A nanobody against ribonuclease VapC

A tryptophan on a helix of the target, ribonuclease VapC from Verrucomicrobiota, marked the site in this study. Beside it lay a second helix and a short loop carrying an aspartate. All structures and binding effects described here were computed, not measured, and may be mistaken.

Target sequence: MKYLLDVNVLVAWGWADHAEHDRVARWIGGVRRKGGTVLLTSAVPQLGFVRVSVQRTGGQVSPEAAGRVLAGMLRSLAGGHEFLPDDQEASQWPEWCQSAARTTDAHLIALAKAHGAELATLDQGIPGACVIP

Starting nanobody: QVQLQESGGGLVQAGGSLRLSCAVSGITVKSADMYWYRQAPGKQRELVAIINGFDVTIYADSAKGRFTISRDNTKNTVYLQMDNLKPEDTAVYYCNAAGGGSKYWGQGTQVTVSS

Co-folded model of the target and the binder:
């Protein structure tokens, strides 16, 4: 099973002071125990992790430091992580994507589906996504 | 109930070293984000160091190269090794733990660096 990790999942996983940290950490541990699971990241969620980590700390965490946290997160997955290059064009959009706030969500769900993966997210408003329980 | 107890502060001459300890109960330090802050008289509390749940260490510019944050999971304790201390490092140092959306503070330990 393949899961593309959304920005909100990465942020909650990477920082223990996030309200959803325990929920996401538990889910990641659970799916990793299932043999054959691959956790995917891509450029947009990784960039989002860095941006949000800098923003949420008022800049006390630099982009360089956030990048090191991201690297540590991915190393903890060992061989259970793959980087997915973003091959999805932004020229076509699903009918449910009607606002600027939904454009990243729509892009990531399309990227995940094109590669036989589900988008793992904390956002219940994304059609076809895997909402972490 | 979560409790954090700092120790190891004191008076030291410039150029000297101190190791601060933060004994933690009620949560496990292994996967927590652990912080050291400091507050000098008349100044705002400022970040000194972080050890993230993935063992990534992050330092304020004033601490880089001189201070080292670490943890001992068997003692459930976090340390701040402070080397080459300067008078401007004089402050009350606070340990802080973050987990499950909550933040917990210790009462602080005084560090005084004489010139």

Residues are numbered sequentially along each chain, not by an antibody scheme. At the start, the binder's CDR2 covered the helices: F54 lay against target W13, G14, G72, M73 and S76, V56 against target R68 and V69, and I58 against target V61 and A65. Binder N52 hydrogen-bonded to the backbone of target G14. Binder D33 in CDR1 and A98 in CDR3 met the target loop at A16 and D17, respectively, while framework L47 rested on target Q60.

Step 1. The variant with F54I in CDR2 and A98V in CDR3 had far lower predicted affinity than the starting design. No reliable bound arrangement emerged. Isoleucine may have been unable to replace the broad aromatic face lying against target W13 and M73, but valine also added bulk beside target D17, and the effects could not be separated.

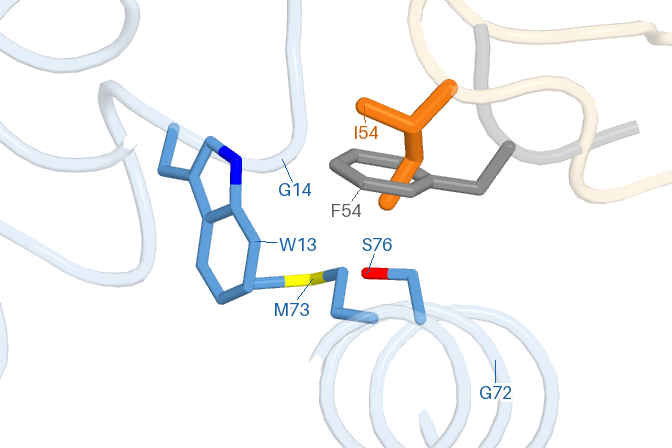
F54I is shown with target W13, G14, G72, M73 and S76, the old side chain gray, the new one orange and the target residues blue. In every panel, a dashed line is a polar contact in that particular model; the text follows the consensus of the predictions, so the two can differ.

Step 2. For F54D with K103N in CDR3, modelled binding was far weaker than for the starting design. The binder could not be placed with confidence. Burying a carboxylate in the ring's largely nonpolar seat would probably be costly, although the second swap also removed a positive charge near target D17.

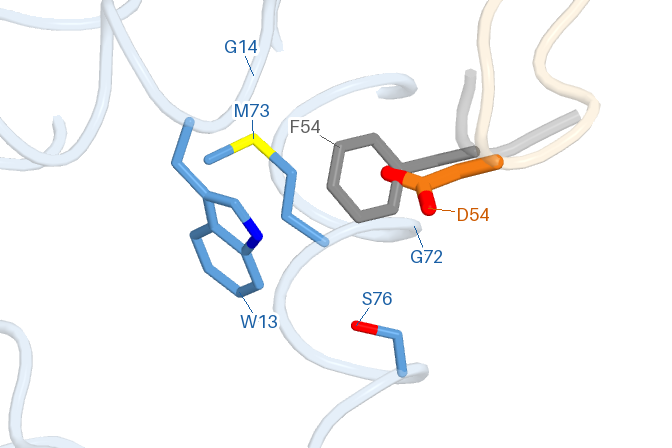
F54D is overlaid on the earlier pose with target W13, G14, G72, M73 and S76.

Step 3. With T57E in CDR2 and K103R, predicted affinity improved greatly, and both swaps were carried forward. Binder E57 kept the hydrogen bond to target R68, made through its backbone. Where the lysine had only grazed target D17, R103 lay against it and formed a salt bridge, a pairing well suited to arginine's flat guanidinium group. Binder A98 and G101 gained contacts with target A16, while binder N52 lost its hold on target G14 and V69, and binder D33 no longer sat close to the like charge of target D17. The salt bridge was a plausible source of the gain, though this step did not isolate it.

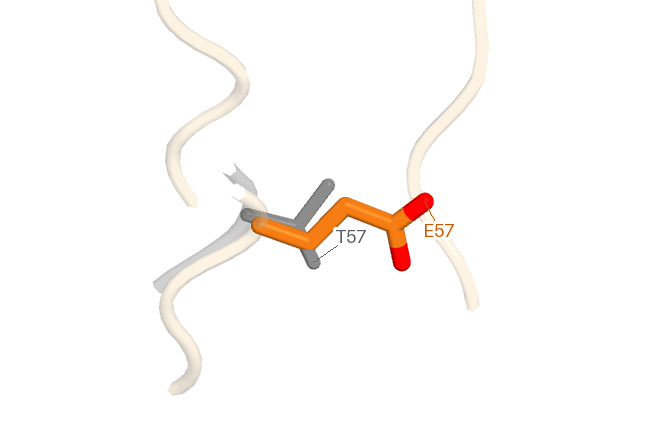
T57E is shown with no target residue near enough to draw.

Step 4. Against the best design so far, V56P, E57D and G101L were predicted to make a much poorer binder. No dependable complex was obtained. Previously, binder V56 had touched target R68 and V69, and the backbones of binder E57 and G101 had bonded to target R68 and A16. Proline's rigidity or leucine's bulk could have disturbed these contacts.

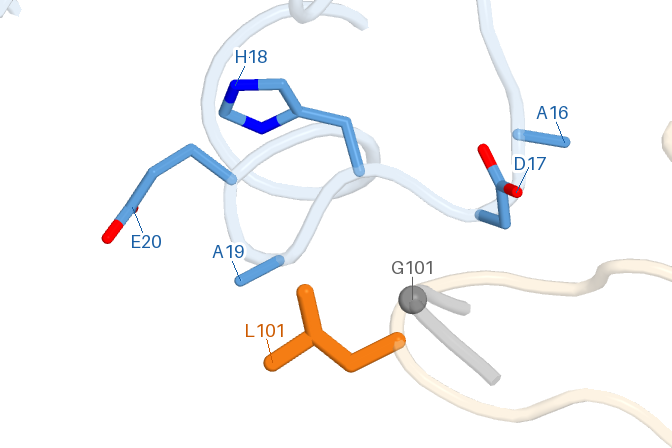
G101L is overlaid on the earlier pose with target A16, D17, H18, A19 and E20.

Step 5. A98G brought essentially no change in computed binding and was not kept. Without its methyl group, the residue only brushed target A16 and D17. Elsewhere, binder N52 regained its bond to target G14, and binder D33 met target W15 but approached the negative D17. These gains and losses may have cancelled.

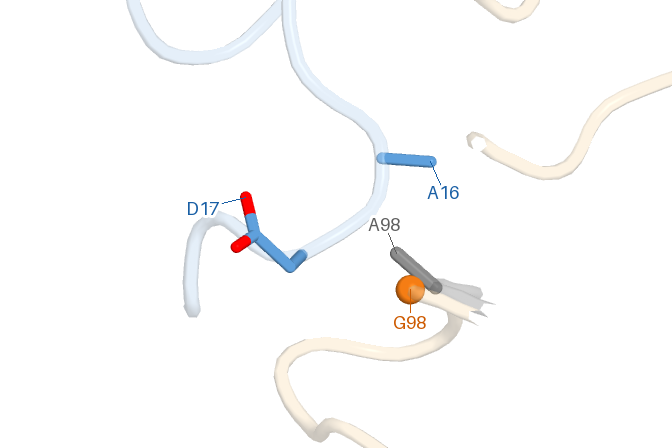
A98G is shown with target A16 and D17.

Step 6. The predicted affinity conferred by I58M fell far short of that of the best design so far. Methionine kept the contact with target A65 and reached V69, and binder N52 recovered its earlier contacts. Those additions did not explain the loss; perhaps a flexible chain fitted less well than branched isoleucine.

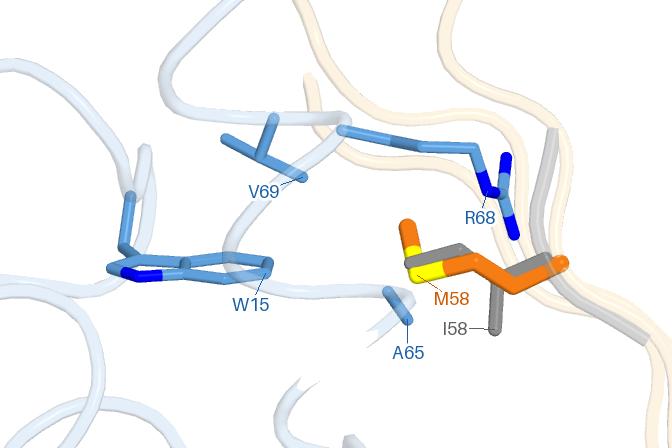
I58M is shown with target W15, A65, R68 and V69.

Step 7. Variant I58V had lower predicted affinity than the best design so far. Valine still rested on target A65, but was one carbon smaller. Together with the methionine result, this suggested that both the size and the shape of isoleucine mattered.

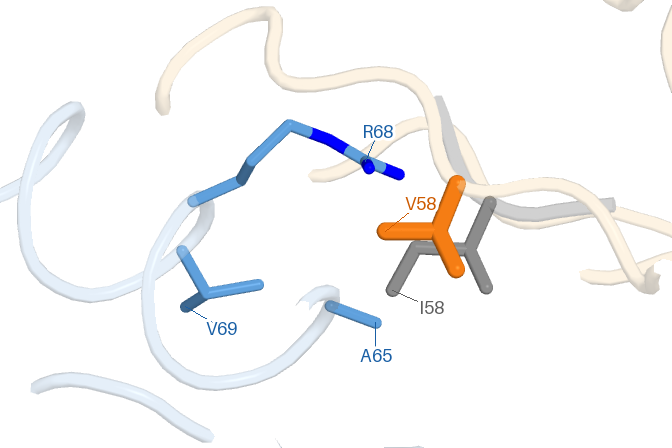
I58V is shown with target A65, R68 and V69.

Step 8. For V56A, I58R and A98H together, modelled binding was much weaker. The bound geometry was uncertain. The swaps trimmed a nonpolar contact with target R68 and V69, brought a long, charged chain to target A65, and placed a ring by target A16 and D17. Any of these could have contributed.

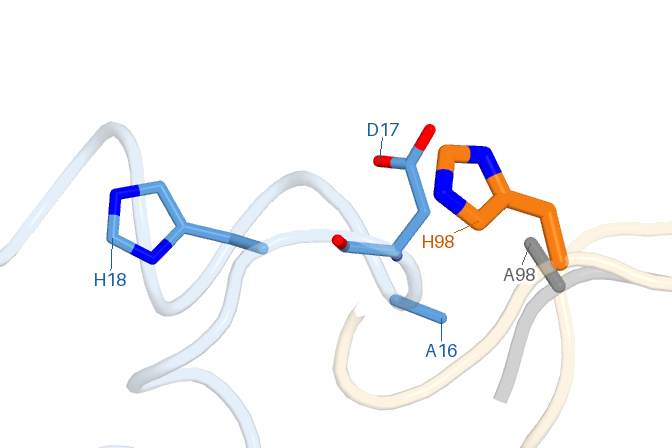
A98H is overlaid on the earlier pose with target A16, D17 and H18.

Step 9. For the G101M variant, computed affinity declined steeply. The glycine had formed a backbone-to-backbone hydrogen bond with target A16, whereas methionine made no lasting contact. Binder A98 also lost its contact with A16, and binder D33 came near target D17. The CDR3 loop probably needed glycine's small size or backbone freedom here.

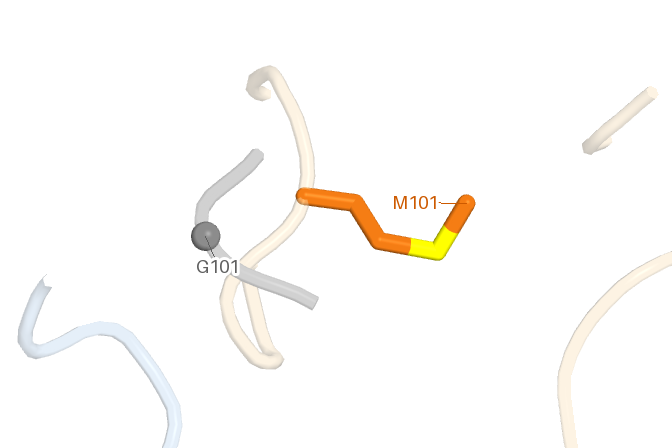
G101M is shown with the old binder laid onto the new pose and no target residue near enough to draw.

Step 10. V56P alone was predicted to leave a far poorer binder than the best design so far. Valine had lain against target R68 and V69, and with proline no convincing complex formed. Proline removes a backbone NH and restricts the chain, so it may have distorted CDR2. This swap could have sufficed for the loss in step 4.

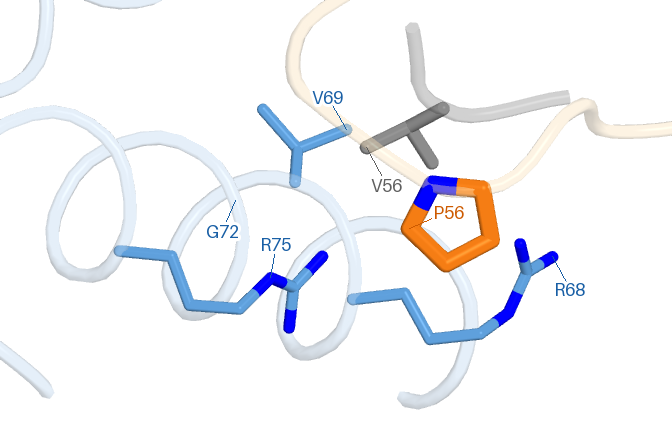
V56P is overlaid on the earlier pose with target R68, V69, G72 and R75.

Step 11. D33L with N52G produced a large decrease in expected binding. The new contacts could not be established. Leucine's side chain could not supply the hydrogen bond from binder D33 to the backbone of target A16. Binder N52 had only skimmed target G14 and V69, but glycine might have loosened CDR2.

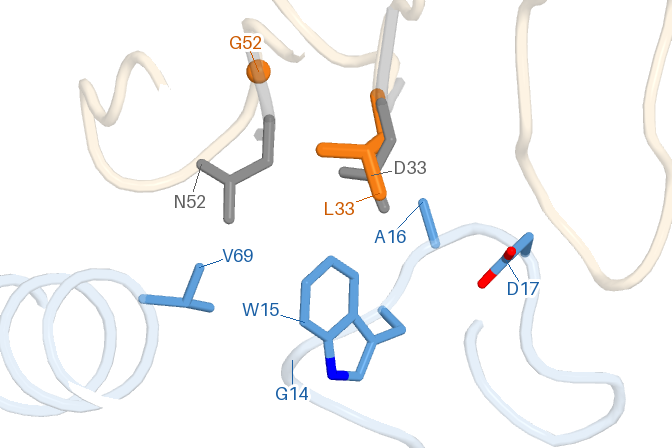
D33L and N52G are shown with target G14, W15, A16, D17 and V69.

Step 12. The predicted affinity conferred by G99A in CDR3 exceeded that of the best design so far, and the swap was kept. Both residues made only glancing contact with target A16, so the contacts offered no explanation. Alanine may have steadied the glycine-rich loop.

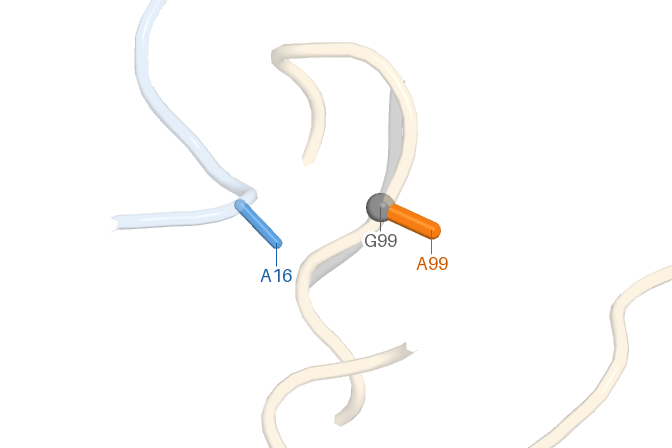
G99A is shown with target A16.

Step 13. The variant with S31T, N52T and G100S, one swap in each CDR, had higher predicted affinity, and all three were carried forward. Binder S100 preserved glycine's backbone bond to target A16 and added a hydrogen bond to target D22, a natural partner for a hydroxyl. Binder T31 lightly touched target A16, T52 grazed target W15 and V69, and F54 regained contact with target G14. The bond to D22 was an attractive explanation, but no swap was tested alone.

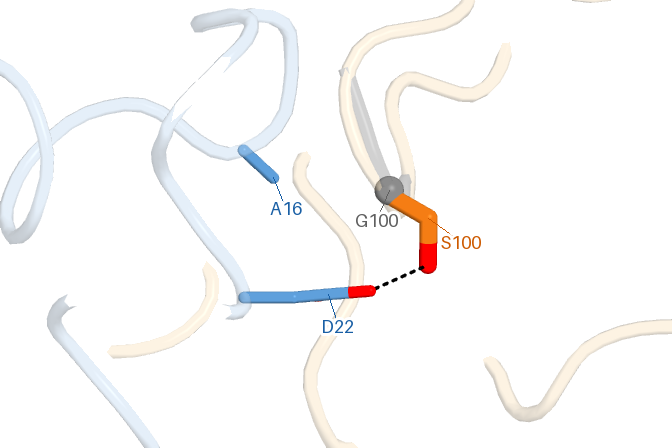
G100S is shown with target A16 and D22.

Step 14. For R103N, modelled binding was weaker than for the best design so far. Asparagine hydrogen-bonded to target D17 but lost arginine's salt bridge and close packing. This single swap supported the inference that a long, positive side chain suited the position.

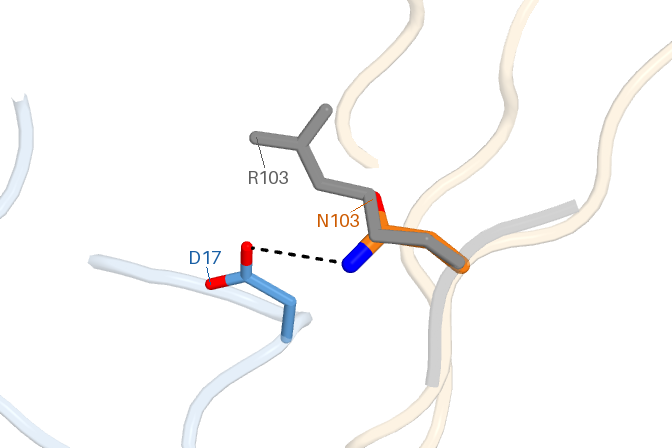
R103N is shown with target D17.

Step 15. With D33E and T52G, predicted affinity declined sharply. Glutamate kept the bond to the backbone of target A16 and reached W15, but brought its negative charge close to target D17. Glycine gave up threonine's light contacts with target W15 and V69. Repulsion, a looser CDR2 or both may have been responsible.

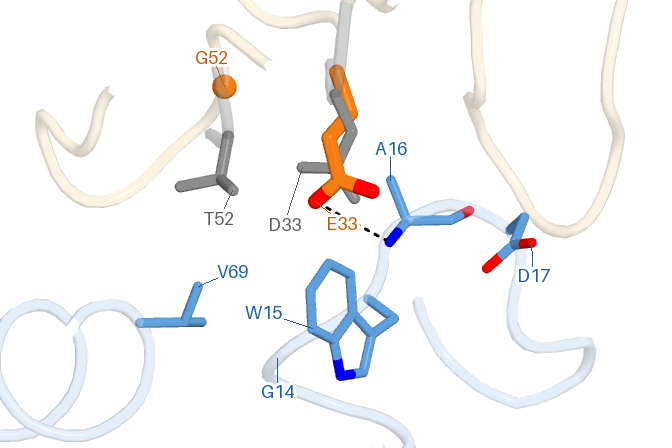
D33E and T52G are shown with target G14, W15, A16, D17 and V69.

Step 16. Against the best design so far, D33N, V56S and G101A were predicted to give a much weaker binder. No trustworthy placement was found. The swaps altered both binder D33 and G101, which had bonded to target A16, and replaced valine with a small polar group beside target R68 and V69. Their separate costs remained unknown.

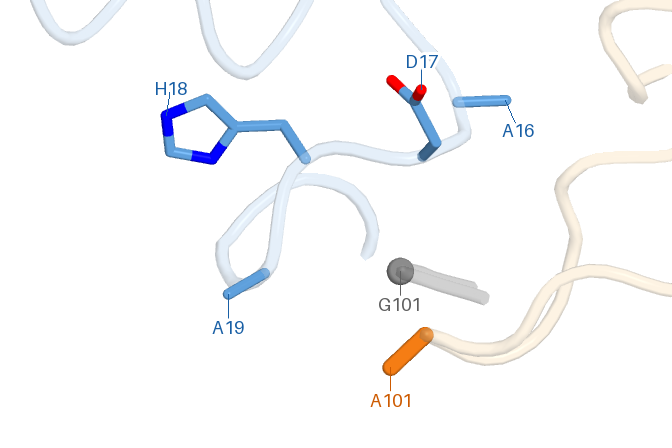
G101A is overlaid on the earlier pose with target A16, D17, H18 and A19.

The best design overall came from step 13. It carried S31T, N52T, T57E, G99A, G100S and K103R, and was predicted to bind far better than the starting nanobody, with a confidently modelled interface.

Final nanobody: QVQLQESGGGLVQAGGSLRLSCAVSGITVKTADMYWYRQAPGKQRELVAIITGFDVEIYADSAKGRFTISRDNTKNTVYLQMDNLKPEDTAVYYCNAAASGSRYWGQGTQVTVSS

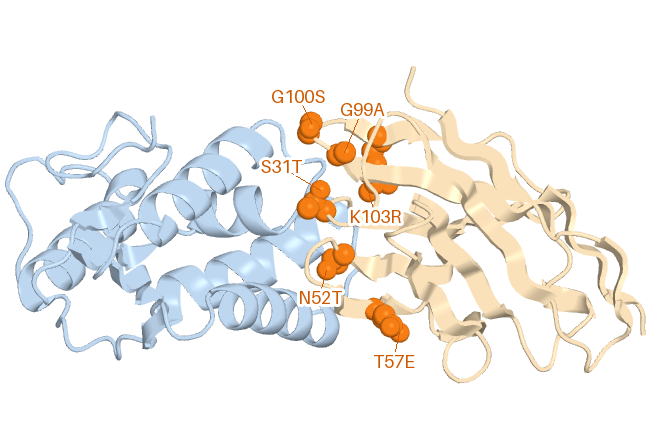
The final complex is shown with the target pale blue, the binder pale orange and the side chains that differ from the start as orange spheres.

On the target's helices, the predictions favored closely fitted nonpolar side chains from the binder: aromatic F54 against target W13 and M73, V56 against target R68 and V69, and I58 against target A65 and nearby V61. Along the target loop and at D22, they favored polar recognition: binder D33 and the backbones of S100 and G101 bonded to target A16, the S100 hydroxyl to target D22, and R103 paired with target D17. Alanine was preferred to glycine at binder position 99, and either served at 98.

In the binder, the predictions argued against proline at 56, methionine or valine at 58, bulk at 101 and neutral asparagine at 103. Replacing F54 or D33, or putting glycine at 52, was also disfavored, although that evidence came only from combined swaps.